# Reading a Nanobody Interface on a HicA-Family Toxin

The nanobody covers a strongly basic face of its target, a HicA-family addiction module toxin from an Omnitrophica bacterium. Arginines and a lysine line a strand here, a histidine and a glutamate follow in the next loop, and nonpolar side chains from nearby helices and a loop form a greasy patch at the edge. Toxins of this family are generally known as ribonucleases.

Target sequence: MPPRKPPVLSGRALVKALESLGYQQVSQRGSHVKLKRRYHEGEHTLVVPLHKELDKGTLGSIINRLKKYIPEETILEALQRHK

Starting nanobody sequence: QVQLQESGGGLVQAGGSLRLSCATSTHSISRYTMAWFRQAPGKEREFVAVLRRNVVVPDYANSVKNRFTISRDNAKNTVYLQMNSLKPEDTAVYYCAATKDTWSFPEPEKYANWGQGTQVTVSS

Backbone model:
Amino acid sequence: MPPRKPPVLSGRALVKALESLGYQQVSQRGSHVKLKRRYHEGEHTLVVPLHKELDKGTLGSIINRLKKYIPEETILEALQRHK
Amino acid sequence: QVQLQESGGGLVQAGGSLRLSCATSTHSISRYTMAWFRQAPGKEREFVAVLRRNVVVPDYANSVKNRFTISRDNAKNTVYLQMNSLKPEDTAVYYCAATKDTWSFPEPEKYANWGQGTQVTVSS
């Protein structure tokens, strides 16, 4: 049975997954990368910490924000593909 | 240059459905951002829908959101526009367009390759 929860992944893997969902890196401040995506209704901005392994709470929060725009299954598939 | 061939346009009653196709035999569509635009008489060409290169999530103009669906079939090298719940204001020539640019998707001037267009007429 596939688990419902997201895979364990690094911040850099998350950035790659976000790029496949249409996000683009626009800046980095220390160990944090800012990404933006154009949607027709406007821009959405995310900040991803570049930790070797993302805290579950941090990853969950980012997934919840993405769910406003992208179906959860599509998000989880992208995370799995880039882990 | 990518040569795009649209099909599937026609006359349909309001509330009806139509599926447009856009195919090419010259290039792989998976390497391109593929979009649909439309132009009604006396109006400028406007963005309808896009599947950006290397991005799995499509984007839509607000006027067609939840009624139109863009998809592609890489095996058939074809992009589709499924149009449901059609309204008279959807009447236009629909154009398929392609570009390698992945950032500025709603701007028609960013697209280098265009089909000849297919007419969609929605009667009330």
């Amino acid at each position: 049975m596939p688990p419902r929860k997201p895979p364990v992944l690094s911040g850099r893997a998350l950035v790659k997954a976000l790029e496949s969902l249409g996000y683009q890196q626009v800046s980095q401040r220390g160990s944090h990368v800012k990404l933006k995506r154009r949607y027709h209704e406007g821009e959405h901005t995310l900040v991803v910490p570049l930790h070797k392994e993302l805290d579950k709470g941090t990853l969950g929060s980012i997934i919840n924000r993405l769910k406003k725009y992208i179906p959860e299954e599509t998000i989880l598939e992208a995370l799995q593909r880039h882990k | 240059q990518v040569q795009l061939q649209e099909s599937g346009g026609g006359l349909v009653q309001a509330g009806g459905s139509l599926r447009l196709s856009c195919a090419t035999s010259t290039h792989s569509i998976s390497r391109y951002t593929m979009a649909w635009f439309r132009q009604a008489p006396g109006k400028e060409r406007e963005f309808v829908a896009v599947l950006r290169r290397n991005v799995v999530v499509p984007d839509y103009a607000n006027s067609v959101k939840n009624r139109f669906t863009i998809s592609r079939d890489n095996a058939k090298n074809t992009v589709y526009l499924q149009m449901n719940s059609l309204k008279p204001e959807d009447t236009a020539v629909y154009y398929c367009a392609a570009t390698k640019d992945t950032w500025s998707f709603p701007e028609p001037e960013k697209y280098a390759n265009w089909g000849q267009g297919t007419q969609v007429t929605v009667s009330s």

Numbering is sequential along each chain. Every structure here is modelled, and each change in binding is a computer model's judgment of a predicted interface, not a laboratory measurement; whether any of these designs really binds is unknown.

In the starting model, the nanobody's CDR2 runs beside the target's Ser20, Leu21 and Gly22, with nanobody Asp59 reaching target Arg37. CDR3 lies over the target strand: nanobody Trp103, Phe105, Pro106 and Glu107 all meet target Arg38. At the margins, framework Phe47 touches target His40 and framework Lys65 pairs with target Glu41.

## The CDR3 aromatic and the CDR2 strand

Phe105 sits near the tip of the nanobody's CDR3. What happens if it becomes another nonpolar residue without a ring, through Phe105Leu?

Prediction: the mutation is strongly disfavored by the calculation, so the parent sequence stays unchanged. Phe105 lies against target Arg38, Tyr39 and His40. For Leu105 the model settles on no trustworthy placement, so its contacts can't be read. A likely reason is the lost aromatic ring, which suits a neighborhood of arginine, tyrosine and histidine.

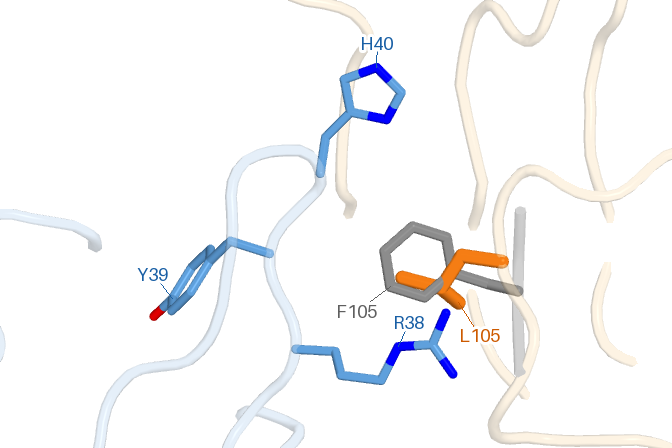
Phe105Leu beside target Arg38, Tyr39 and His40, with the old side chain in gray, the new one in orange and target residues in blue. Dashes in these pictures mark polar contacts in a single prediction; a bond that most other predictions lack is treated as absent in the text.

The next variant changes two neighbors in CDR2, Val56Ala and Val57Leu. Can one side chain shrink while the next one grows?

Prediction: the pair is disfavored by the calculation, and the parent sequence is kept. Val56 joins target Ser20 backbone to backbone, while Val57 rests on target Leu21 and Ile70 and uses its own backbone to hydrogen-bond Arg37. Neither replacement has a reliable modelled position. The altered sizes may upset the fit, but the pair can't show which mutation matters.

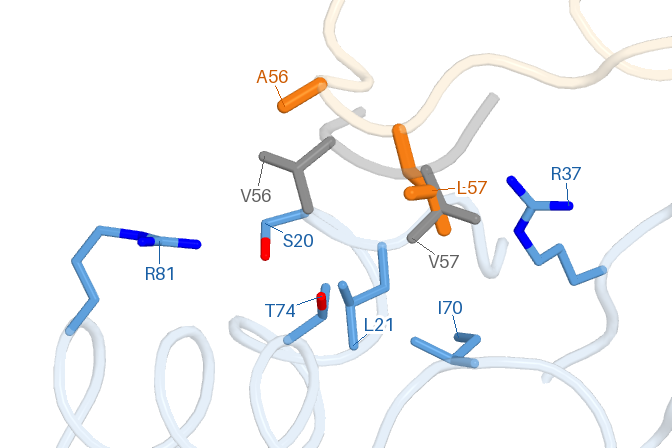
Val56Ala and Val57Leu, with target Ser20, Leu21, Arg37, Ile70, Thr74 and Arg81.

Now one mutation falls in each loop: Val55Thr in CDR2 and Phe105Tyr in CDR3. Both new side chains resemble the old ones but carry a hydroxyl group. Is that a gentle exchange?

Prediction: the combination is strongly disfavored by the calculation, leaving the parent sequence in place. Val55 covers target Leu21 and Gly22, and Phe105 covers Arg38, Tyr39 and His40. The variant's contacts are too uncertain to interpret. Added polarity at nonpolar contacts is one possible cause, though the blame can't be divided between the two positions.

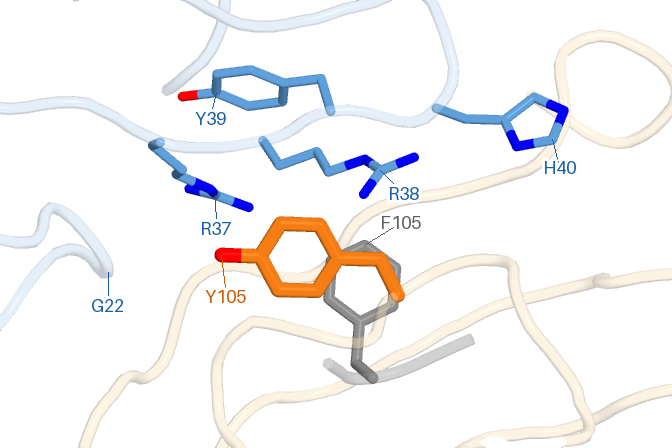
Phe105Tyr, with target Gly22, Arg37, Arg38, Tyr39 and His40.

## The charged side chains of CDR2

Asp59 stands toward the end of CDR2. Could a small, polar but uncharged residue do its job, as in Asp59Ser?

Prediction: this mutation is one the calculation strongly disfavors, and Asp59 remains. The aspartate forms a salt bridge with target Arg37. Serine has no negative charge to offer, which probably accounts for much of the predicted loss; the model gives no dependable picture of what Ser59 touches instead.

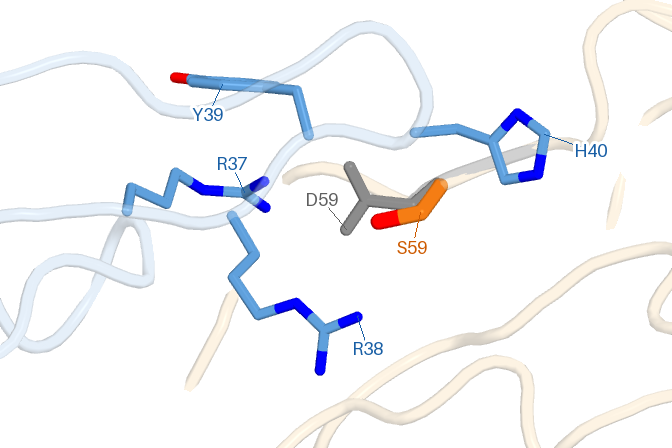
Asp59Ser laid onto the earlier design's pose, with target Arg37, Arg38, Tyr39 and His40.

Arg52, also in CDR2, is a positive residue facing a largely positive surface. Does exchanging it for a neutral aromatic, Arg52Tyr, ease the situation?

Prediction: strongly disfavored by the calculation, so arginine stays in the parent sequence. Its side chain hydrogen-bonds to the backbone of target Gly22 and lies against that residue, although its charge is close to the like charge of Arg37. Tyr52 has no reliable placement. Removing the like charge evidently doesn't compensate for losing arginine's particular contacts, at least in the model.

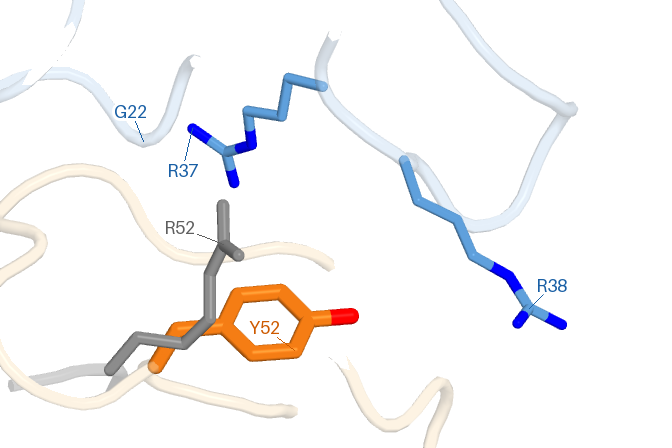
Arg52Tyr, with target Gly22, Arg37 and Arg38.

The next variant again joins the two loops, with Val57Leu in CDR2 and Phe105Val in CDR3. Both positions stay nonpolar. Is that enough?

Prediction: the calculation strongly disfavors the double change, and neither mutation is carried forward. The parent's Val57 meets target Leu21 and Ile70 and holds Arg37 through its backbone; Phe105 covers Arg38, Tyr39 and His40. No firm contacts can be assigned to the replacements. Valine at 105 is smaller and has no ring, a plausible weakness, but Leu57 may contribute too.

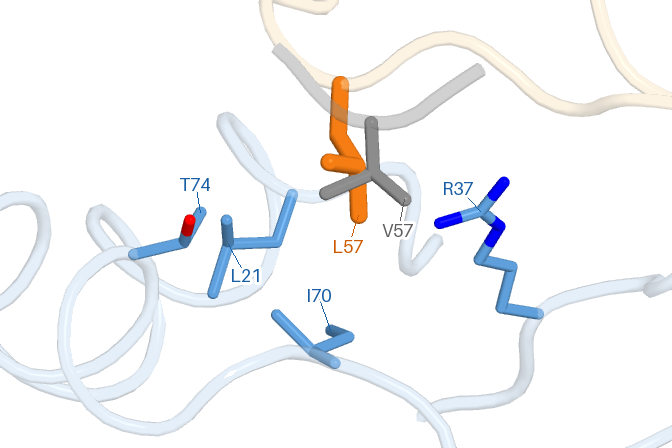
Val57Leu, with target Leu21, Arg37, Ile70 and Thr74.

What if the acid at 59 keeps its charge but gains length, while a rigid residue enters nearby? The variant carries Val57Pro and Asp59Glu.

Prediction: together these are strongly disfavored by the calculation, and the parent sequence stands. Val57 provides a backbone hydrogen bond to target Arg37, and Asp59 a salt bridge to the same arginine. Neither new residue is placed with confidence. Proline's restricted backbone may disturb this stretch, but the test doesn't reveal how Glu59 would fare alone.

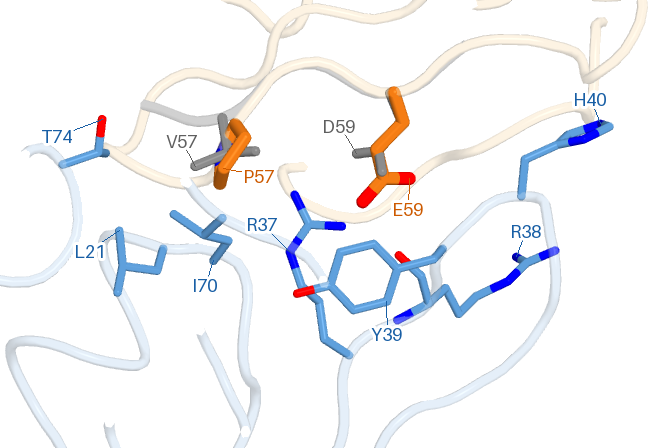
Val57Pro and Asp59Glu laid onto the earlier design's pose, with target Leu21, Arg37, Arg38, Tyr39, His40, Ile70 and Thr74.

Since the target is so basic, should position 52 be acidic? Arg52Glu reverses the charge.

Prediction: even so, the mutation is strongly disfavored by the calculation, and Arg52 is retained. Arginine's hydrogen bond to the Gly22 backbone and its contact with that glycine have no confirmed counterpart for Glu52. The inference is that a favorable overall charge can't replace a well-suited local side chain.

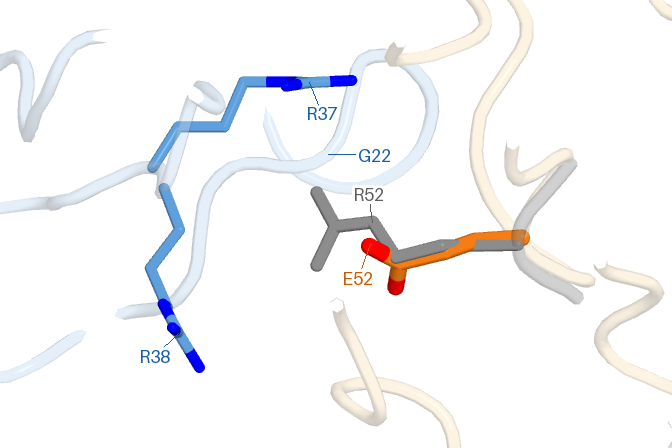
Arg52Glu laid onto the earlier design's pose, with target Gly22, Arg37 and Arg38.

A milder option preserves the positive charge: Arg52Lys. Is charge the feature that counts?

Prediction: lysine, too, is strongly disfavored by the calculation, leaving the parent sequence as it was. The contacts of Lys52 are unresolved, while Arg52 holds Gly22 by hydrogen bonding and close contact. Lysine has a smaller charged group with fewer ways to hydrogen-bond, so positive charge alone seems insufficient.

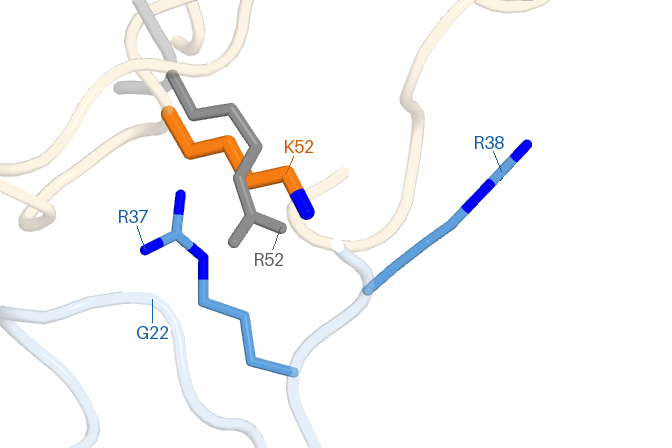
Arg52Lys, with target Gly22, Arg37 and Arg38.

## The tip of CDR3

Pro106 follows the key aromatic position in CDR3. How does the model judge a negative, flexible side chain in place of the rigid proline, through Pro106Asp?

Prediction: the mutation is favored by the calculation, and Asp106 enters the parent sequence. Pro106 only rests against target Arg38. Asp106 forms a salt bridge with Arg38 and both hydrogen-bonds and lies against His40. Two other salt bridges disappear, Lys65 with Glu41 and Glu107 with Arg38, yet the balance is better. Negative charge placed among basic residues is the likely advantage.

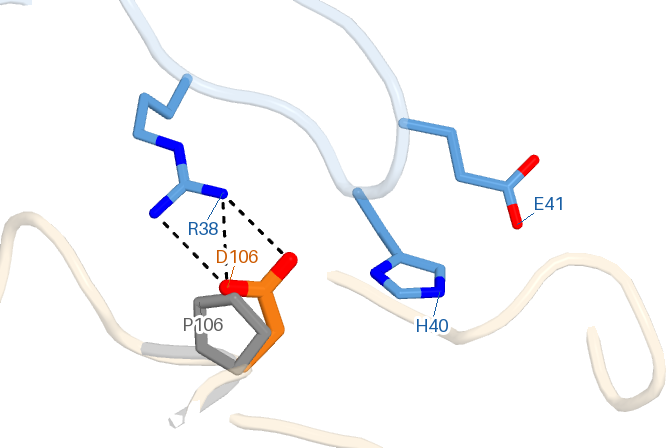
Pro106Asp, with target Arg38, His40 and Glu41.

Ala112 lies farther along CDR3. If one added acid can be tested, what about another here, Ala112Asp?

Prediction: the calculation is essentially neutral, and the mutation isn't adopted. Neither Ala112 nor Asp112 has a steady contact with the target, which fits the small effect: a charge has little to act on without a close partner. The variant also loses a hydrogen bond between nanobody Thr102 and target Gln24, with no clear net cost.

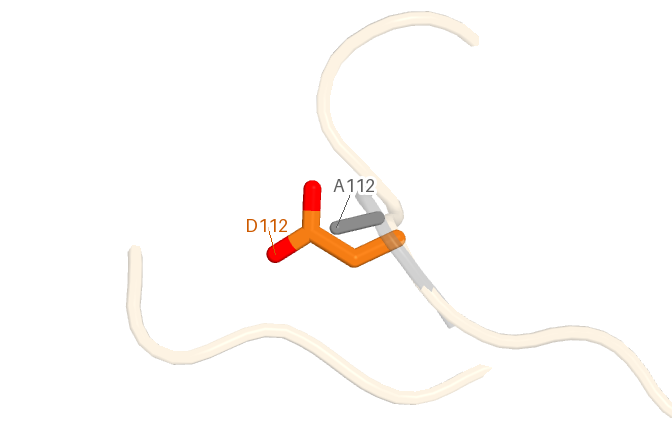
Ala112Asp, with no target residue close enough to be drawn.

## CDR2 beside the target helices

With Asp106 in the parent sequence, attention returns to CDR2. Can its adjacent valines both take bulkier nonpolar side chains, Val55Phe and Val56Ile?

Prediction: the pair is strongly disfavored by the calculation, and both valines stay. Val55 lies on target Leu21 and Gly22, and Val56 makes its backbone pairing with Ser20. The new arrangement isn't modelled reliably. Phenylalanine is much larger than valine and might crowd the glycine, but this variant alone can't separate it from Ile56.

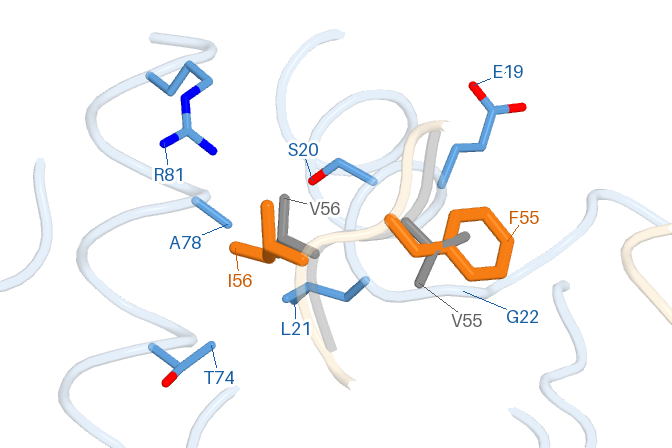
Val55Phe and Val56Ile, with target Glu19, Ser20, Leu21, Gly22, Thr74, Ala78 and Arg81.

Two charged CDR2 residues now become aromatic together, in Arg52Trp and Asp59Phe. Can ring surface substitute for charge?

Prediction: strongly disfavored by the calculation, so both charged residues remain. In this parent sequence, Arg52 rests on target Gly22 and Asp59 forms the salt bridge with Arg37. No dependable contacts emerge for either ring. Phe59 certainly can't supply the acid's charge, though Trp52 may share responsibility.

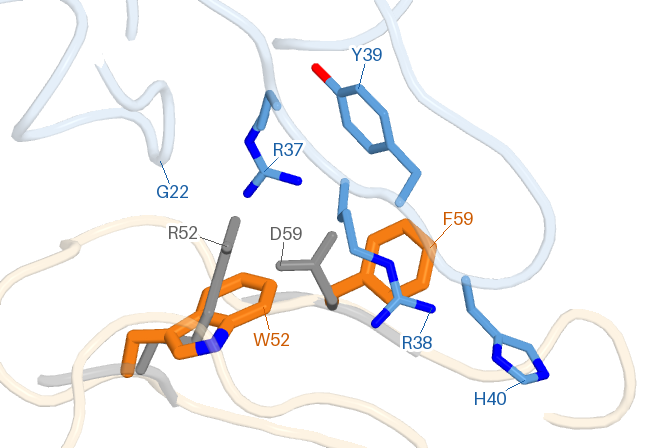
Arg52Trp and Asp59Phe laid onto the earlier design's pose, with target Gly22, Arg37, Arg38, Tyr39 and His40.

The next variant combines Val56Ile in CDR2 with Thr102Ser in CDR3. One side chain gains a little nonpolar bulk and the other loses a little. How do they balance?

Prediction: the combination is favored by the calculation, and Ile56 and Ser102 both join the parent sequence. Ile56 keeps the backbone pairing with target Ser20 and adds contacts with Leu21 and Thr74. Ser102 gives up Thr102's hydrogen bond to Gln24. The extra nonpolar contact plausibly helps, but the two mutations arrive together, so neither can claim the gain.

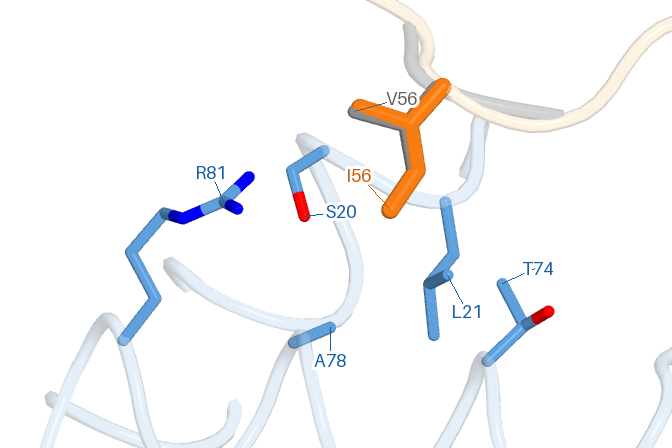
Val56Ile, with target Ser20, Leu21, Thr74, Ala78 and Arg81.

## The acids and the aromatic over the basic strand

Two acids are altered at once: Asp59Met removes a charge, and Asp106Glu keeps one on a longer side chain. Is the basic strand still satisfied?

Prediction: the pair is strongly disfavored by the calculation, and both aspartates stay. Asp59 bridges to target Arg37; Asp106 bridges to Arg38 and hydrogen-bonds His40. The replacements have no settled modelled contacts. Methionine's missing charge is a reasonable suspect, but the effect of the longer Glu106 remains unseparated.

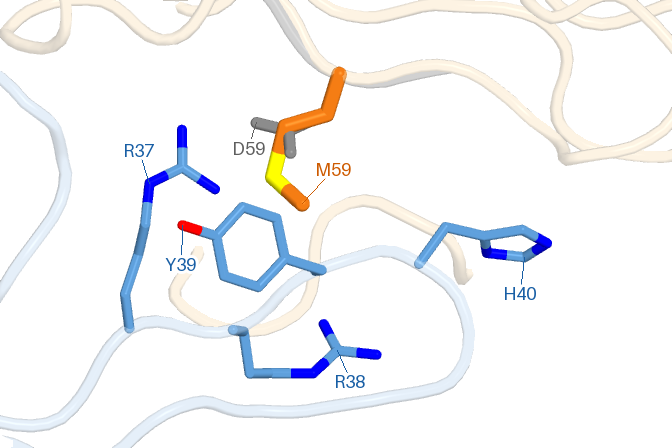
Asp59Met laid onto the earlier design's pose, with target Arg37, Arg38, Tyr39 and His40.

Back at the CDR3 aromatic, could a branched nonpolar side chain work in the updated parent sequence? The mutation is Phe105Ile.

Prediction: strongly disfavored by the calculation, and Phe105 is retained. Here the contacts are readable: Ile105 still touches target Arg38 and Tyr39 but loses His40. Elsewhere, Arg52 loses its contact with Gly22 and Trp103 its backbone hydrogen bond to Arg38. Glu107 regains a salt bridge with Arg38, but that doesn't rescue the score. Loss of the flat ring is the simplest inference.

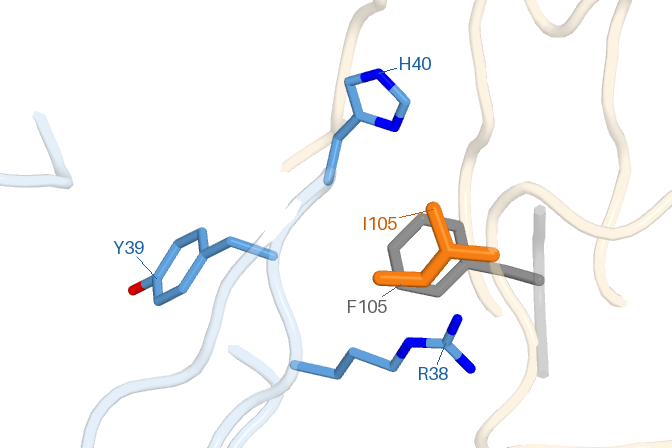
Phe105Ile, with target Arg38, Tyr39 and His40.

Phe105Leu now appears in this updated parent sequence, with Asp106, Ile56 and Ser102 around it. Does the new setting change the verdict?

Prediction: the mutation is disfavored by the calculation, and phenylalanine stays. Leu105 still reaches target Arg38, Tyr39 and His40, so a list of neighbors doesn't explain the result. The one recorded loss is Trp103's contact with Lys36. The missing aromatic character again offers a possible reason.

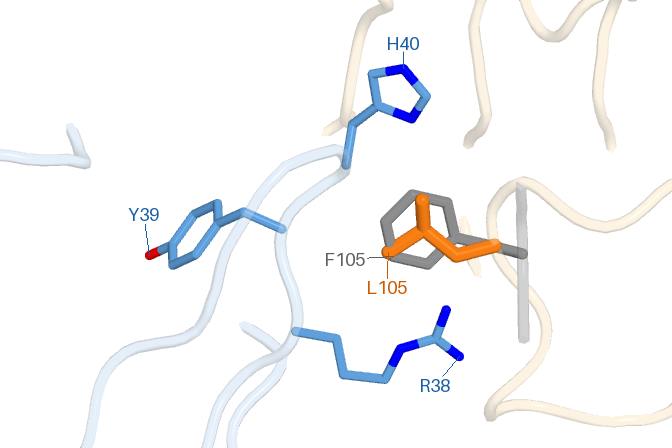
Phe105Leu in the updated parent sequence, with target Arg38, Tyr39 and His40.

Finally for CDR2's acid, can a large side chain with a polar hydroxyl stand in? The variant is Asp59Tyr.

Prediction: strongly disfavored by the calculation, so Asp59 remains in the parent sequence. Its salt bridge with target Arg37 needs a negative charge, which tyrosine normally lacks. The model offers no reliable contacts for Tyr59 that might make up for it.

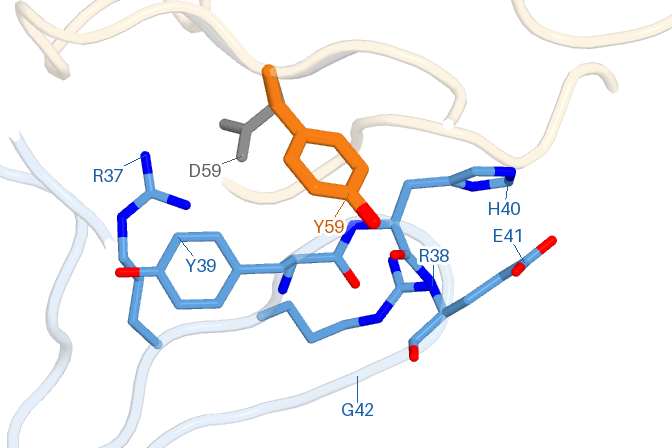
Asp59Tyr laid onto the earlier design's pose, with target Arg37, Arg38, Tyr39, His40, Glu41 and Gly42.

## The assembled interface

The best design carries Val56Ile, Thr102Ser and Pro106Asp. It is strongly favored over the starting nanobody by the calculation, and its predicted interface has moderate confidence.

Final nanobody sequence: QVQLQESGGGLVQAGGSLRLSCATSTHSISRYTMAWFRQAPGKEREFVAVLRRNVIVPDYANSVKNRFTISRDNAKNTVYLQMNSLKPEDTAVYYCAATKDSWSFDEPEKYANWGQGTQVTVSS

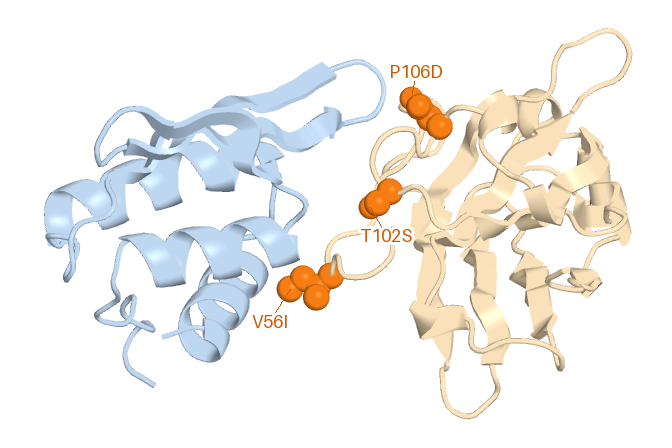
The whole final complex, with the target in pale blue, the nanobody in pale orange and the side chains that differ from the start as orange spheres.

## What this target wants from a binder

The predictions favor acids aimed at the target's basic strand. Position 59 wants aspartate for Arg37: the uncharged serine and tyrosine each fail alone, while glutamate is tested only alongside a proline. Position 106 also favors aspartate, which reaches Arg38 and His40; glutamate there remains unresolved. An acid without a nearby partner, as at 112, brings no clear benefit.

Position 105 favors phenylalanine over Arg38, Tyr39 and His40. Leucine and isoleucine both score worse alone, even when most contacts survive. Tyrosine is tested only with another change, so aromaticity may be necessary without being sufficient. Position 52 favors arginine specifically, for Gly22; tyrosine, glutamate and lysine each do poorly.

Along CDR2, the predictions support modest nonpolar side chains near Leu21, Thr74 and Ile70. Isoleucine at 56 belongs to a favored pair, but its own share is unproven. Valine is the safer choice at 55 and 57, where every replacement comes in a disfavored combination. The advice, then, is to keep the arginine, the acids and the aromatic in place, and to avoid trading a specific contact for general charge or bulk.